Side-chain replacements in a minibinder against a COQ10 START domain protein

The target was Coenzyme Q-binding protein COQ10 START domain-containing protein.

Target sequence: MHRHVVTKVLPYTPDQLFELVGDVDAYPKFVPWITGMRTWNGRVDGAVSTVDAEAQVGFSFLREKFATRVRRDKDARSIDVSLLYGPFKRLNNGWRFMPEGDATRVEFVIEFAFKSALLDAMLAANVDRAAGKLIACFEARAQQLHGA

Starting binder: SDPEFRELMDILREVGAAFRILVAINGGEGYEEFRAEFMEVFREEFRLFVEARLRRHGRGATPEERRAVEELFREFFERR

In silico complex, binder last:
């Protein structure tokens, strides 16, 4: 089991970032390697909403997919994602958006395990790099939507 | 049709899919260099994984099994 934490302060409100990250259907518009998104089983119970999402991932001739359950808690300003199916033994991640002055401290935590111990270190380092790329995509999108 | 080898091939298919996701995320400038380095490591790891697991069951991979592993690698990572 590998665990990686990324923390960054971004000049947007917690609600702006919560809504951006939680809108998984929009990901193909600005995440270059996400070529499609399909959602189902949407439910709302007060401040909490859940949805199941299948992401299609690709670049050049490479294509893969995986599906997750996304739980969004507007009161806690948190998003929790767990694997439904895909090419990992385990994959979970969580987002927290905490006020910091006029900005927001974003905390992203990812936990994962691969089925091959022989490849674990190489795969883990690349997942850490991928997490950084994903956060950069959200930062760029927030600028498009809310920047001056 | 060795059930033990078939199970190993299924594991390799799932690992290969995880690698394809990670390679795709690294698209952009420098992609082909990244992919080539990644694939060279992955080809060797496929071979070593199969040999190590079969050795735990008292044997090495047959020439046919070695070819099947290489063919699986090509199906995942080489343009067709």
């Amino acid at each position: 089991m590998h665990r990686h934490v990324v923390t960054k302060v971004l000049p947007y409100t917690p609600d702006q970032l919560f809504e951006l990250v939680g809108d998984v259907d929009a990901y193909p518009k600005f995440v270059p390697w996400i070529t499609g998104m399909r959602t189902w089983n949407g439910r709302v119970d007060g401040a909490v909403s859940t949805v199941d999402a299948e992401a299609q991932v690709g670049f050049s001739f490479l294509r893969e997919k995986f599906a997750t359950r996304v739980r969004r808690d507007k009161d806690a300003r948190s998003i929790d994602v767990s694997l439904l199916y895909g090419p990992f033994k385990r994959l979970n991640n969580g987002w927290r958006f905490m006020p910091e002055g006029d900005a927001t401290r974003v905390e992203f935590v990812i936990e994962f395990a691969f089925k091959s111990a022989l490849l674990d270190a190489m795969l883990a380092a690349n997942v850490d790099r991928a997490a950084g790329k994903l956060i950069a995509c959200f930062e760029a999108r927030a600028q498009q939507l809310h920047g001056a | 049709s060795d059930p033990e080898f078939r199970e190993l091939m299924d594991i390799l298919r799932e690992v290969g899919a995880a690698f394809r996701i990670l390679v795709a995320i690294n698209g952009g400038e420098g992609y082909e260099e990244f992919r080539a380095e990644f694939m060279e490591v992955f080809r060797e790891e496929f071979r070593l994984f199969v040999e190590a697991r079969l050795r735990r069951h008292g044997r090495g991979a047959t020439p046919e099994e070695r070819r099947a592993v290489e063919e699986l690698f090509r199906e995942f990572f080489e343009r067709r």

All structures and effects described here were computed, and none was measured by experiment.

1. Replacing Leu22 with Met, in the binder's first helix, seemed to hurt predicted binding relative to the starting design, which remained the reference (the best design so far). Leu22 had rested against the target's Leu123, Asn126 and Val127, and Met kept all but Val127. Binder Phe19 also lost target Leu123. In these surroundings, the flexible Met may have fitted less snugly than branched Leu.

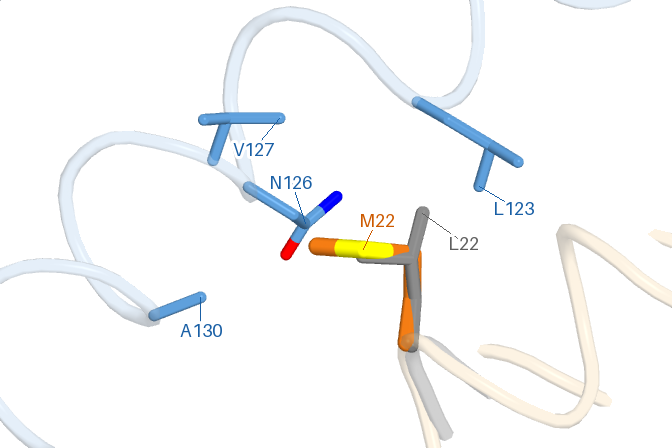
Leu22 to Met beside target Leu123, Asn126 and Val127, with the old side chain gray, the new one orange and target residues blue. In every panel, a dashed line is a polar contact in that particular model; the discussion ignores those that don't recur across predictions.

2. According to the prediction, Gly27 to Met, in a binder loop, made the binder worse at holding the target. Gly27 had only grazed the target's Phe59 and Lys133, whereas Met packed against Phe59. However, binder Arg35 and Glu45 lost target Phe61 and Leu119, respectively. Glycine permits unusual backbone angles, so replacing it may have strained the loop. The reference stayed.

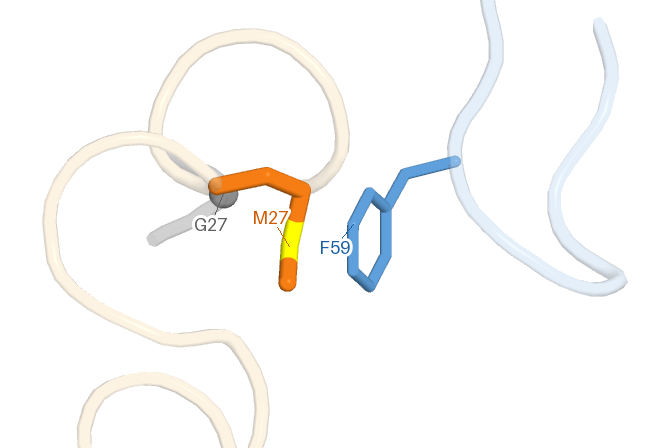
Gly27 to Met beside target Phe59.

3. Following Glu14 to Arg and Ala18 to Asp, both in the first helix, the binder was expected to bind far less tightly. No reliable pose emerged. Glu14 had formed a salt bridge with the target's Lys115, and Ala18 had lain against target Pro87 and Phe114. Arg could have repelled the lysine, and Asp would have brought charge to a nonpolar patch, but their effects could not be separated. Neither was kept.

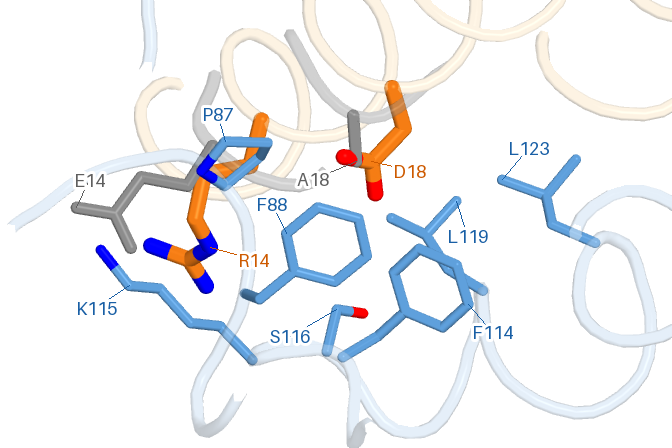
Glu14 to Arg and Ala18 to Asp near target Pro87, Phe114 and Lys115.

4. With Met9 to Leu, in the first helix, the target was predicted to be bound far better, and this variant became the reference. Neither side chain made steady contact with the target. Nevertheless, the target's Lys115 gained salt bridges to binder Asp10 and Glu7, and packing from Ile11, while losing its bridge to Glu14. Binder Ala18 left target Pro87 and Phe114. Leu may have acted indirectly, by changing how the helix sat within the binder.

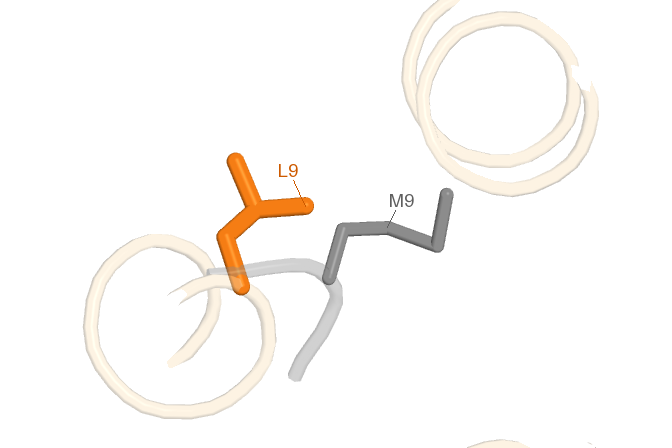
Met9 to Leu, with no target residue close enough to be drawn.

5. This trial combined Ala18 to Phe, Ile21 to Lys and Ile25 to Phe in the first helix with Glu44 to Tyr in the second. Predicted affinity was far lower, and the variant, which could not be placed with confidence, was dropped. On the target, Ala18 had touched Leu119; Ile21, Glu64 and Phe88; Ile25, Trp33, Ala130 and Lys133; and Glu44, Leu118. The new rings may have crowded the interface, or Lys may have been too buried.

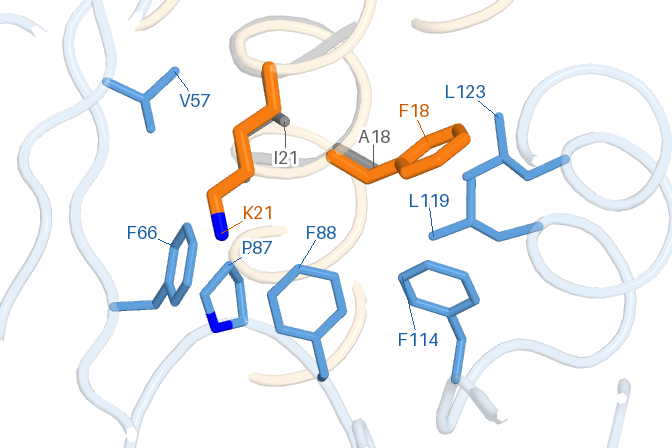
Ala18 to Phe and Ile21 to Lys, laid onto the earlier design's pose, near target Phe88, Phe114 and Leu119.

6. Glu14 to Asp, Ala17 to Ser and Ile21 to Pro in the first helix, with Leu48 to Ile in the second, seemed to hurt predicted binding greatly and were discarded. Again there was no dependable pose. Glu14 had hydrogen-bonded to the backbone of target Lys115 and Ser116, Ala17 had met target Glu64 and Pro87, and Leu48 had merely brushed target Leu118. Proline lacks the backbone NH that a helix needs, making Pro21 a plausible but unproven cause.

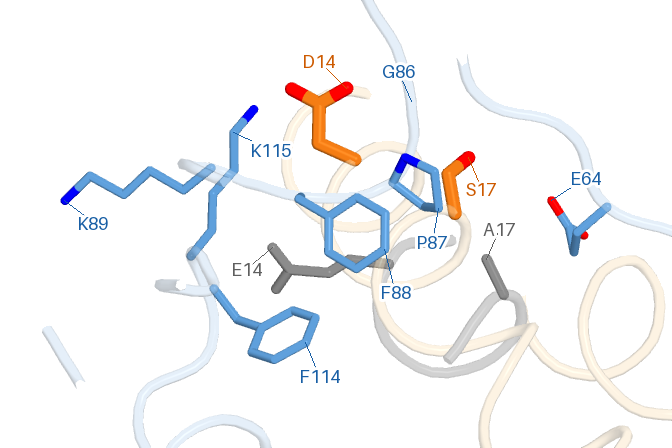
Glu14 to Asp and Ala17 to Ser, laid onto the earlier design's pose, near target Glu64, Pro87 and Lys115.

7. Val15 to Ala and Val23 to Ile in the first helix, with Phe38 to Tyr and Val41 to Leu in the second, made the modelled binder far worse at holding the target. Positions 15, 23 and 41 kept their target partners, Leu119, Leu62 and Met122, respectively. Phe38 had packed against target Leu119, Met122 and Leu123, but Tyr only skimmed Met122 and Asn126. Its hydroxyl may have suited that greasy surface poorly. The salt bridges to target Lys115 also disappeared, and the reference stood.

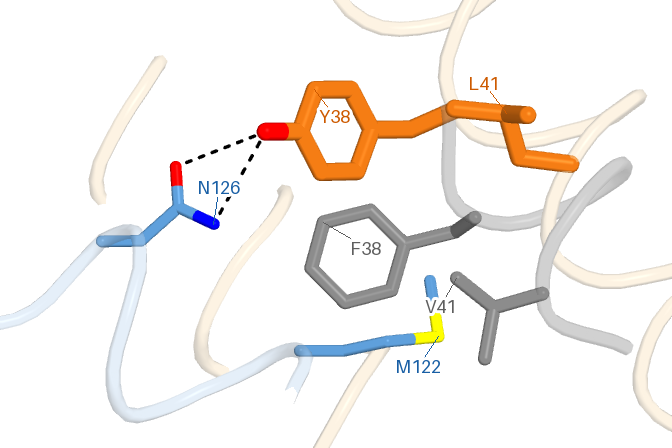
Phe38 to Tyr and Val41 to Leu, with the old binder laid onto the new pose, near target Met122 and Asn126.

8. After Ala24 to Leu and Ile25 to Leu, in the first helix, the binder was predicted to bind far less tightly, so the pair was dropped. Ala24 had sat against the target's Gly58, and Leu also reached Val57, Phe59, Leu62 and Glu64. Meanwhile, Leu25 scarcely met target Trp33, Ala130 and Lys133, where Ile had packed. The extra bulk at position 24 may have wedged the helix out of its seat.

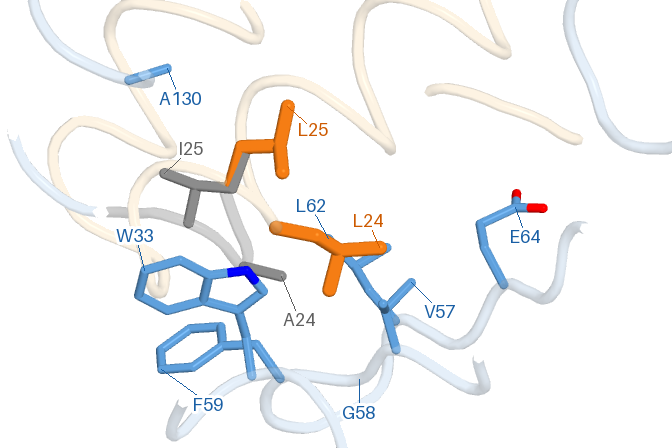
Ala24 to Leu and Ile25 to Leu near target Trp33, Gly58, Phe59 and Ala130.

9. Following Val15 to Phe in the first helix, Phe38 to Trp and Glu45 to Leu in the second, and Arg79 to Asp in a loop, the target was expected to be bound worse. Phe15 added target Leu118 and Met122 to its contact with Leu119, Trp38 lost target Leu123, and position 79 stayed on target Phe61. Leu45 could not make Glu's hydrogen bond to target Ser116. These losses may have outweighed the added packing, and the reference was retained.

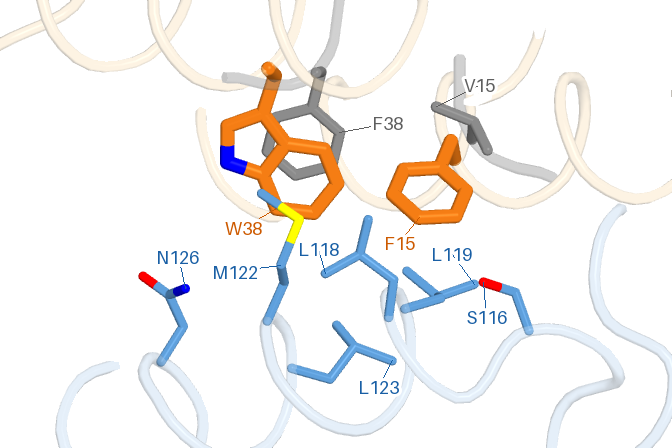
Val15 to Phe and Phe38 to Trp near target Leu118, Leu119, Met122 and Leu123.

10. With Glu7 to Asp and Glu14 to Gln, both in the first helix, predicted affinity was higher, and the variant became the reference. Asp7 preserved the salt bridge to the target's Lys115, although binder Asp10 lost its own. Gln14 gave up Glu's backbone hydrogen bonds to target Lys115 and Ser116, bonded to the backbone of Pro87 instead, and packed against Pro87 and Phe114. A neutral amide is easier to bury than a carboxylate and can donate hydrogen bonds, which may have helped.

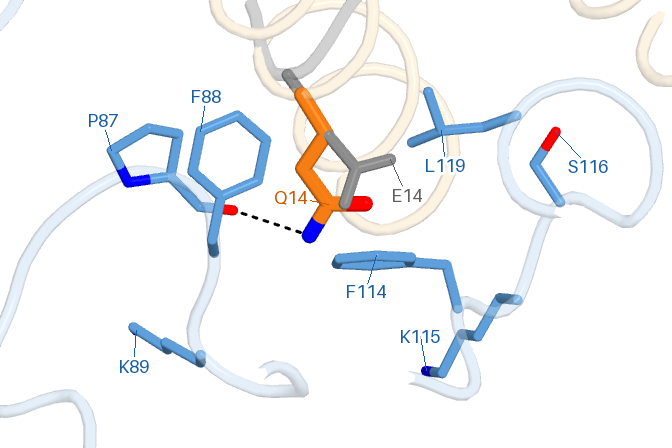
Glu14 to Gln near target Pro87, Phe114, Lys115 and Ser116.

11. Val15 to Ile and Leu22 to Met in the first helix, Glu37 to Gln in the second, and Glu78 to Pro in a loop together seemed to help predicted binding, giving a new reference. Ile15 stayed on the target's Leu119, while Met22 touched Leu123 as well as Asn126. Gln37 eased away from target Met122, and Pro78 just reached target Phe61. Binder Asp10 regained its salt bridge to target Lys115. Met22 had been unfavorable in trial 1, so either its surroundings mattered or the other replacements compensated.

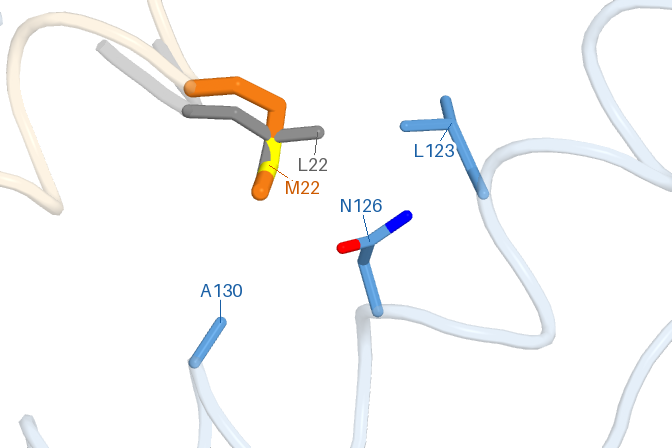
Leu22 to Met beside target Leu123, Asn126 and Ala130.

12. According to the prediction, Ala24 to Ile, in the first helix, made the binder far worse at holding the target, and it was not kept. Ile spread beyond the target's Gly58 to Trp33, Val57, Phe59, Leu62 and Arg63, while binder Asp10 lost its salt bridge to target Lys115. Made alone, this replacement supported the inference from trial 8: the site probably had room only for a small side chain, and more contacts did not mean a better fit.

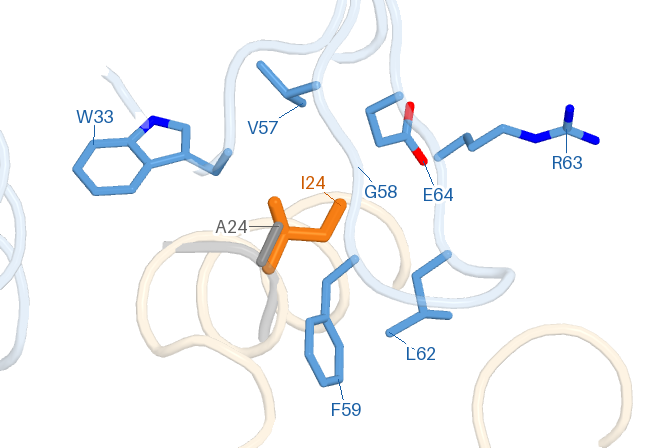
Ala24 to Ile near target Trp33, Gly58, Phe59 and Leu62.

13. Following Asp10 to Met in the first helix and Gly27 to Trp in the loop, the binder was expected to bind far less tightly. Met10 made no lasting target contact, forfeiting the salt bridge to target Lys115. Trp27 lay against target Asn126, whereas Gly had been near Phe59, and binder Val23 lost that same Phe59. Either the missing charge or the enlarged loop residue could have contributed, the latter consistent with trial 2. The reference stayed.

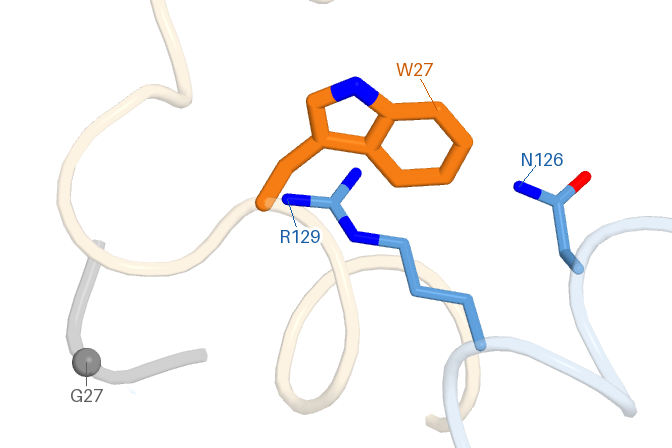
Gly27 to Trp, with the old binder laid onto the new pose, near target Asn126 and Arg129.

14. With Leu9 to Met and Gln14 to Glu, both restoring starting residues in the first helix, the target was predicted to be bound worse, and both were set aside. Position 9 still lacked steady target contact. Glu14 kept the target's Phe88 and Phe114, but lost Gln's packing on Pro87 and Lys115 and its hydrogen bond to the Lys115 backbone. Binder Asp10 also lost its salt bridge. A charge beside the aromatic rings may have been costly.

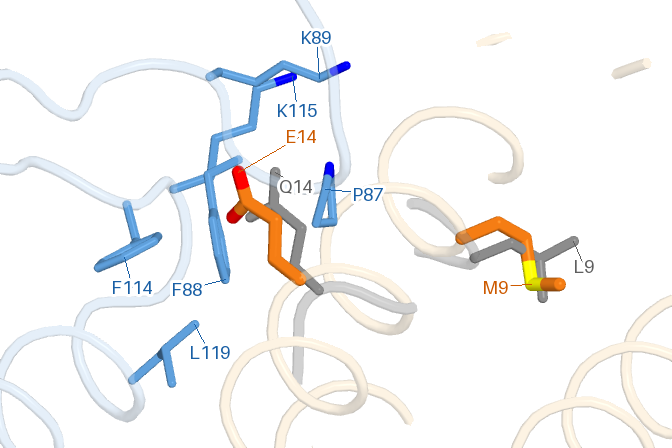
Leu9 to Met and Gln14 to Glu, with target Pro87, Phe88, Phe114 and Lys115.

15. For Gln14 to Glu alone, predicted affinity was far lower, leaving the reference in place. Glu retained the hydrogen bond to the target's Lys115 backbone but no longer packed against Pro87 or Lys115. This isolated the preference for Gln, probably because it was uncharged. The contacts did not explain why the penalty was milder with Met9 in trial 14, but the contrast suggested that position 9 depended on context.

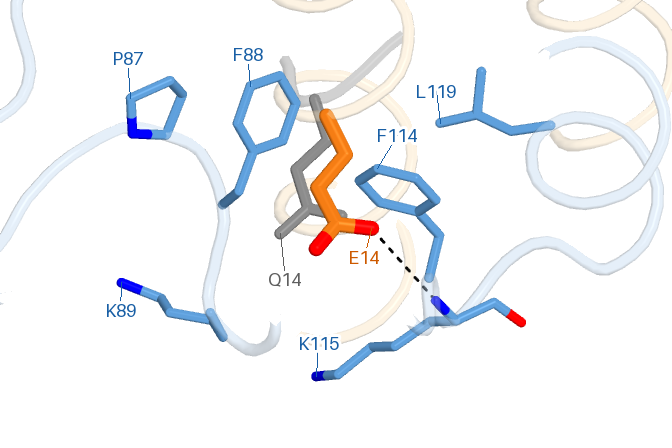
Gln14 to Glu near target Pro87, Phe88, Phe114 and Lys115.

16. Asp7 to Glu and Ile15 to Val in the first helix, Met39 to Arg in the second, and Arg79 to Pro in a loop seemed to hurt predicted binding greatly and were rejected. No credible pose was found. Asp7 had paired with the target's Lys115 and Ile15 with Leu119, but Glu7 and Val15 had served in earlier references. Positions 39 and 79 had no steady target contact, so Arg39 or Pro79 may have disturbed the binder's own structure.

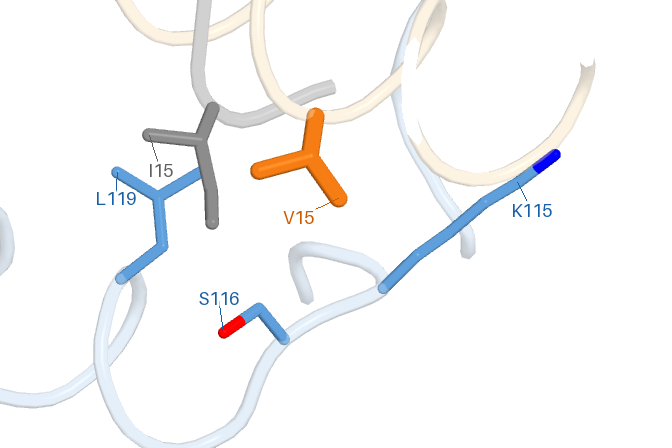
Ile15 to Val near target Lys115, Ser116 and Leu119.

The best design was that of trial 11, with a confidently modelled interface and predicted binding far better than the start. It carried Glu7 to Asp, Met9 to Leu, Glu14 to Gln, Val15 to Ile, Leu22 to Met, Glu37 to Gln and Glu78 to Pro.

Final binder: SDPEFRDLLDILRQIGAAFRIMVAINGGEGYEEFRAQFMEVFREEFRLFVEARLRRHGRGATPEERRAVEELFREFFPRR

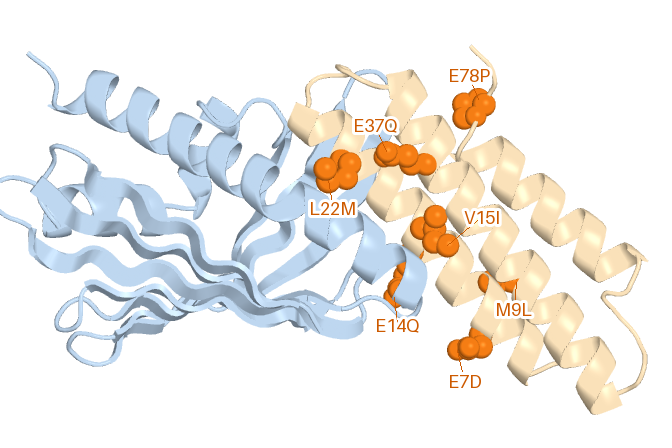
The final complex, with the target pale blue, the binder pale orange and side chains differing from the start as orange spheres.

For this target, the predictions favored acidic residues at binder positions 7 and 10 facing target Lys115, and neutral Gln14 against target Pro87, Phe88 and Phe114. The best designs covered the target's Leu118, Leu119, Met122 and Leu123 with nonpolar binder residues, notably Ile15, Phe38 and Val41, and placed Ile25 against target Trp33 and Ala130. Binder Arg20 paired with target Glu64 and Glu45 with target Ser116, although neither was tested alone. Small residues were favored at binder position 24, opposite target Gly58, and at loop position 27. Leu9 helped from outside the interface, at least in the starting background. The predictions argued against bulk at 24 or 27 and a return to Glu14. With less certainty, because replacements came in groups, they also argued against replacing Phe38, enlarging or charging Ala18, and putting Lys or Pro in place of Ile21.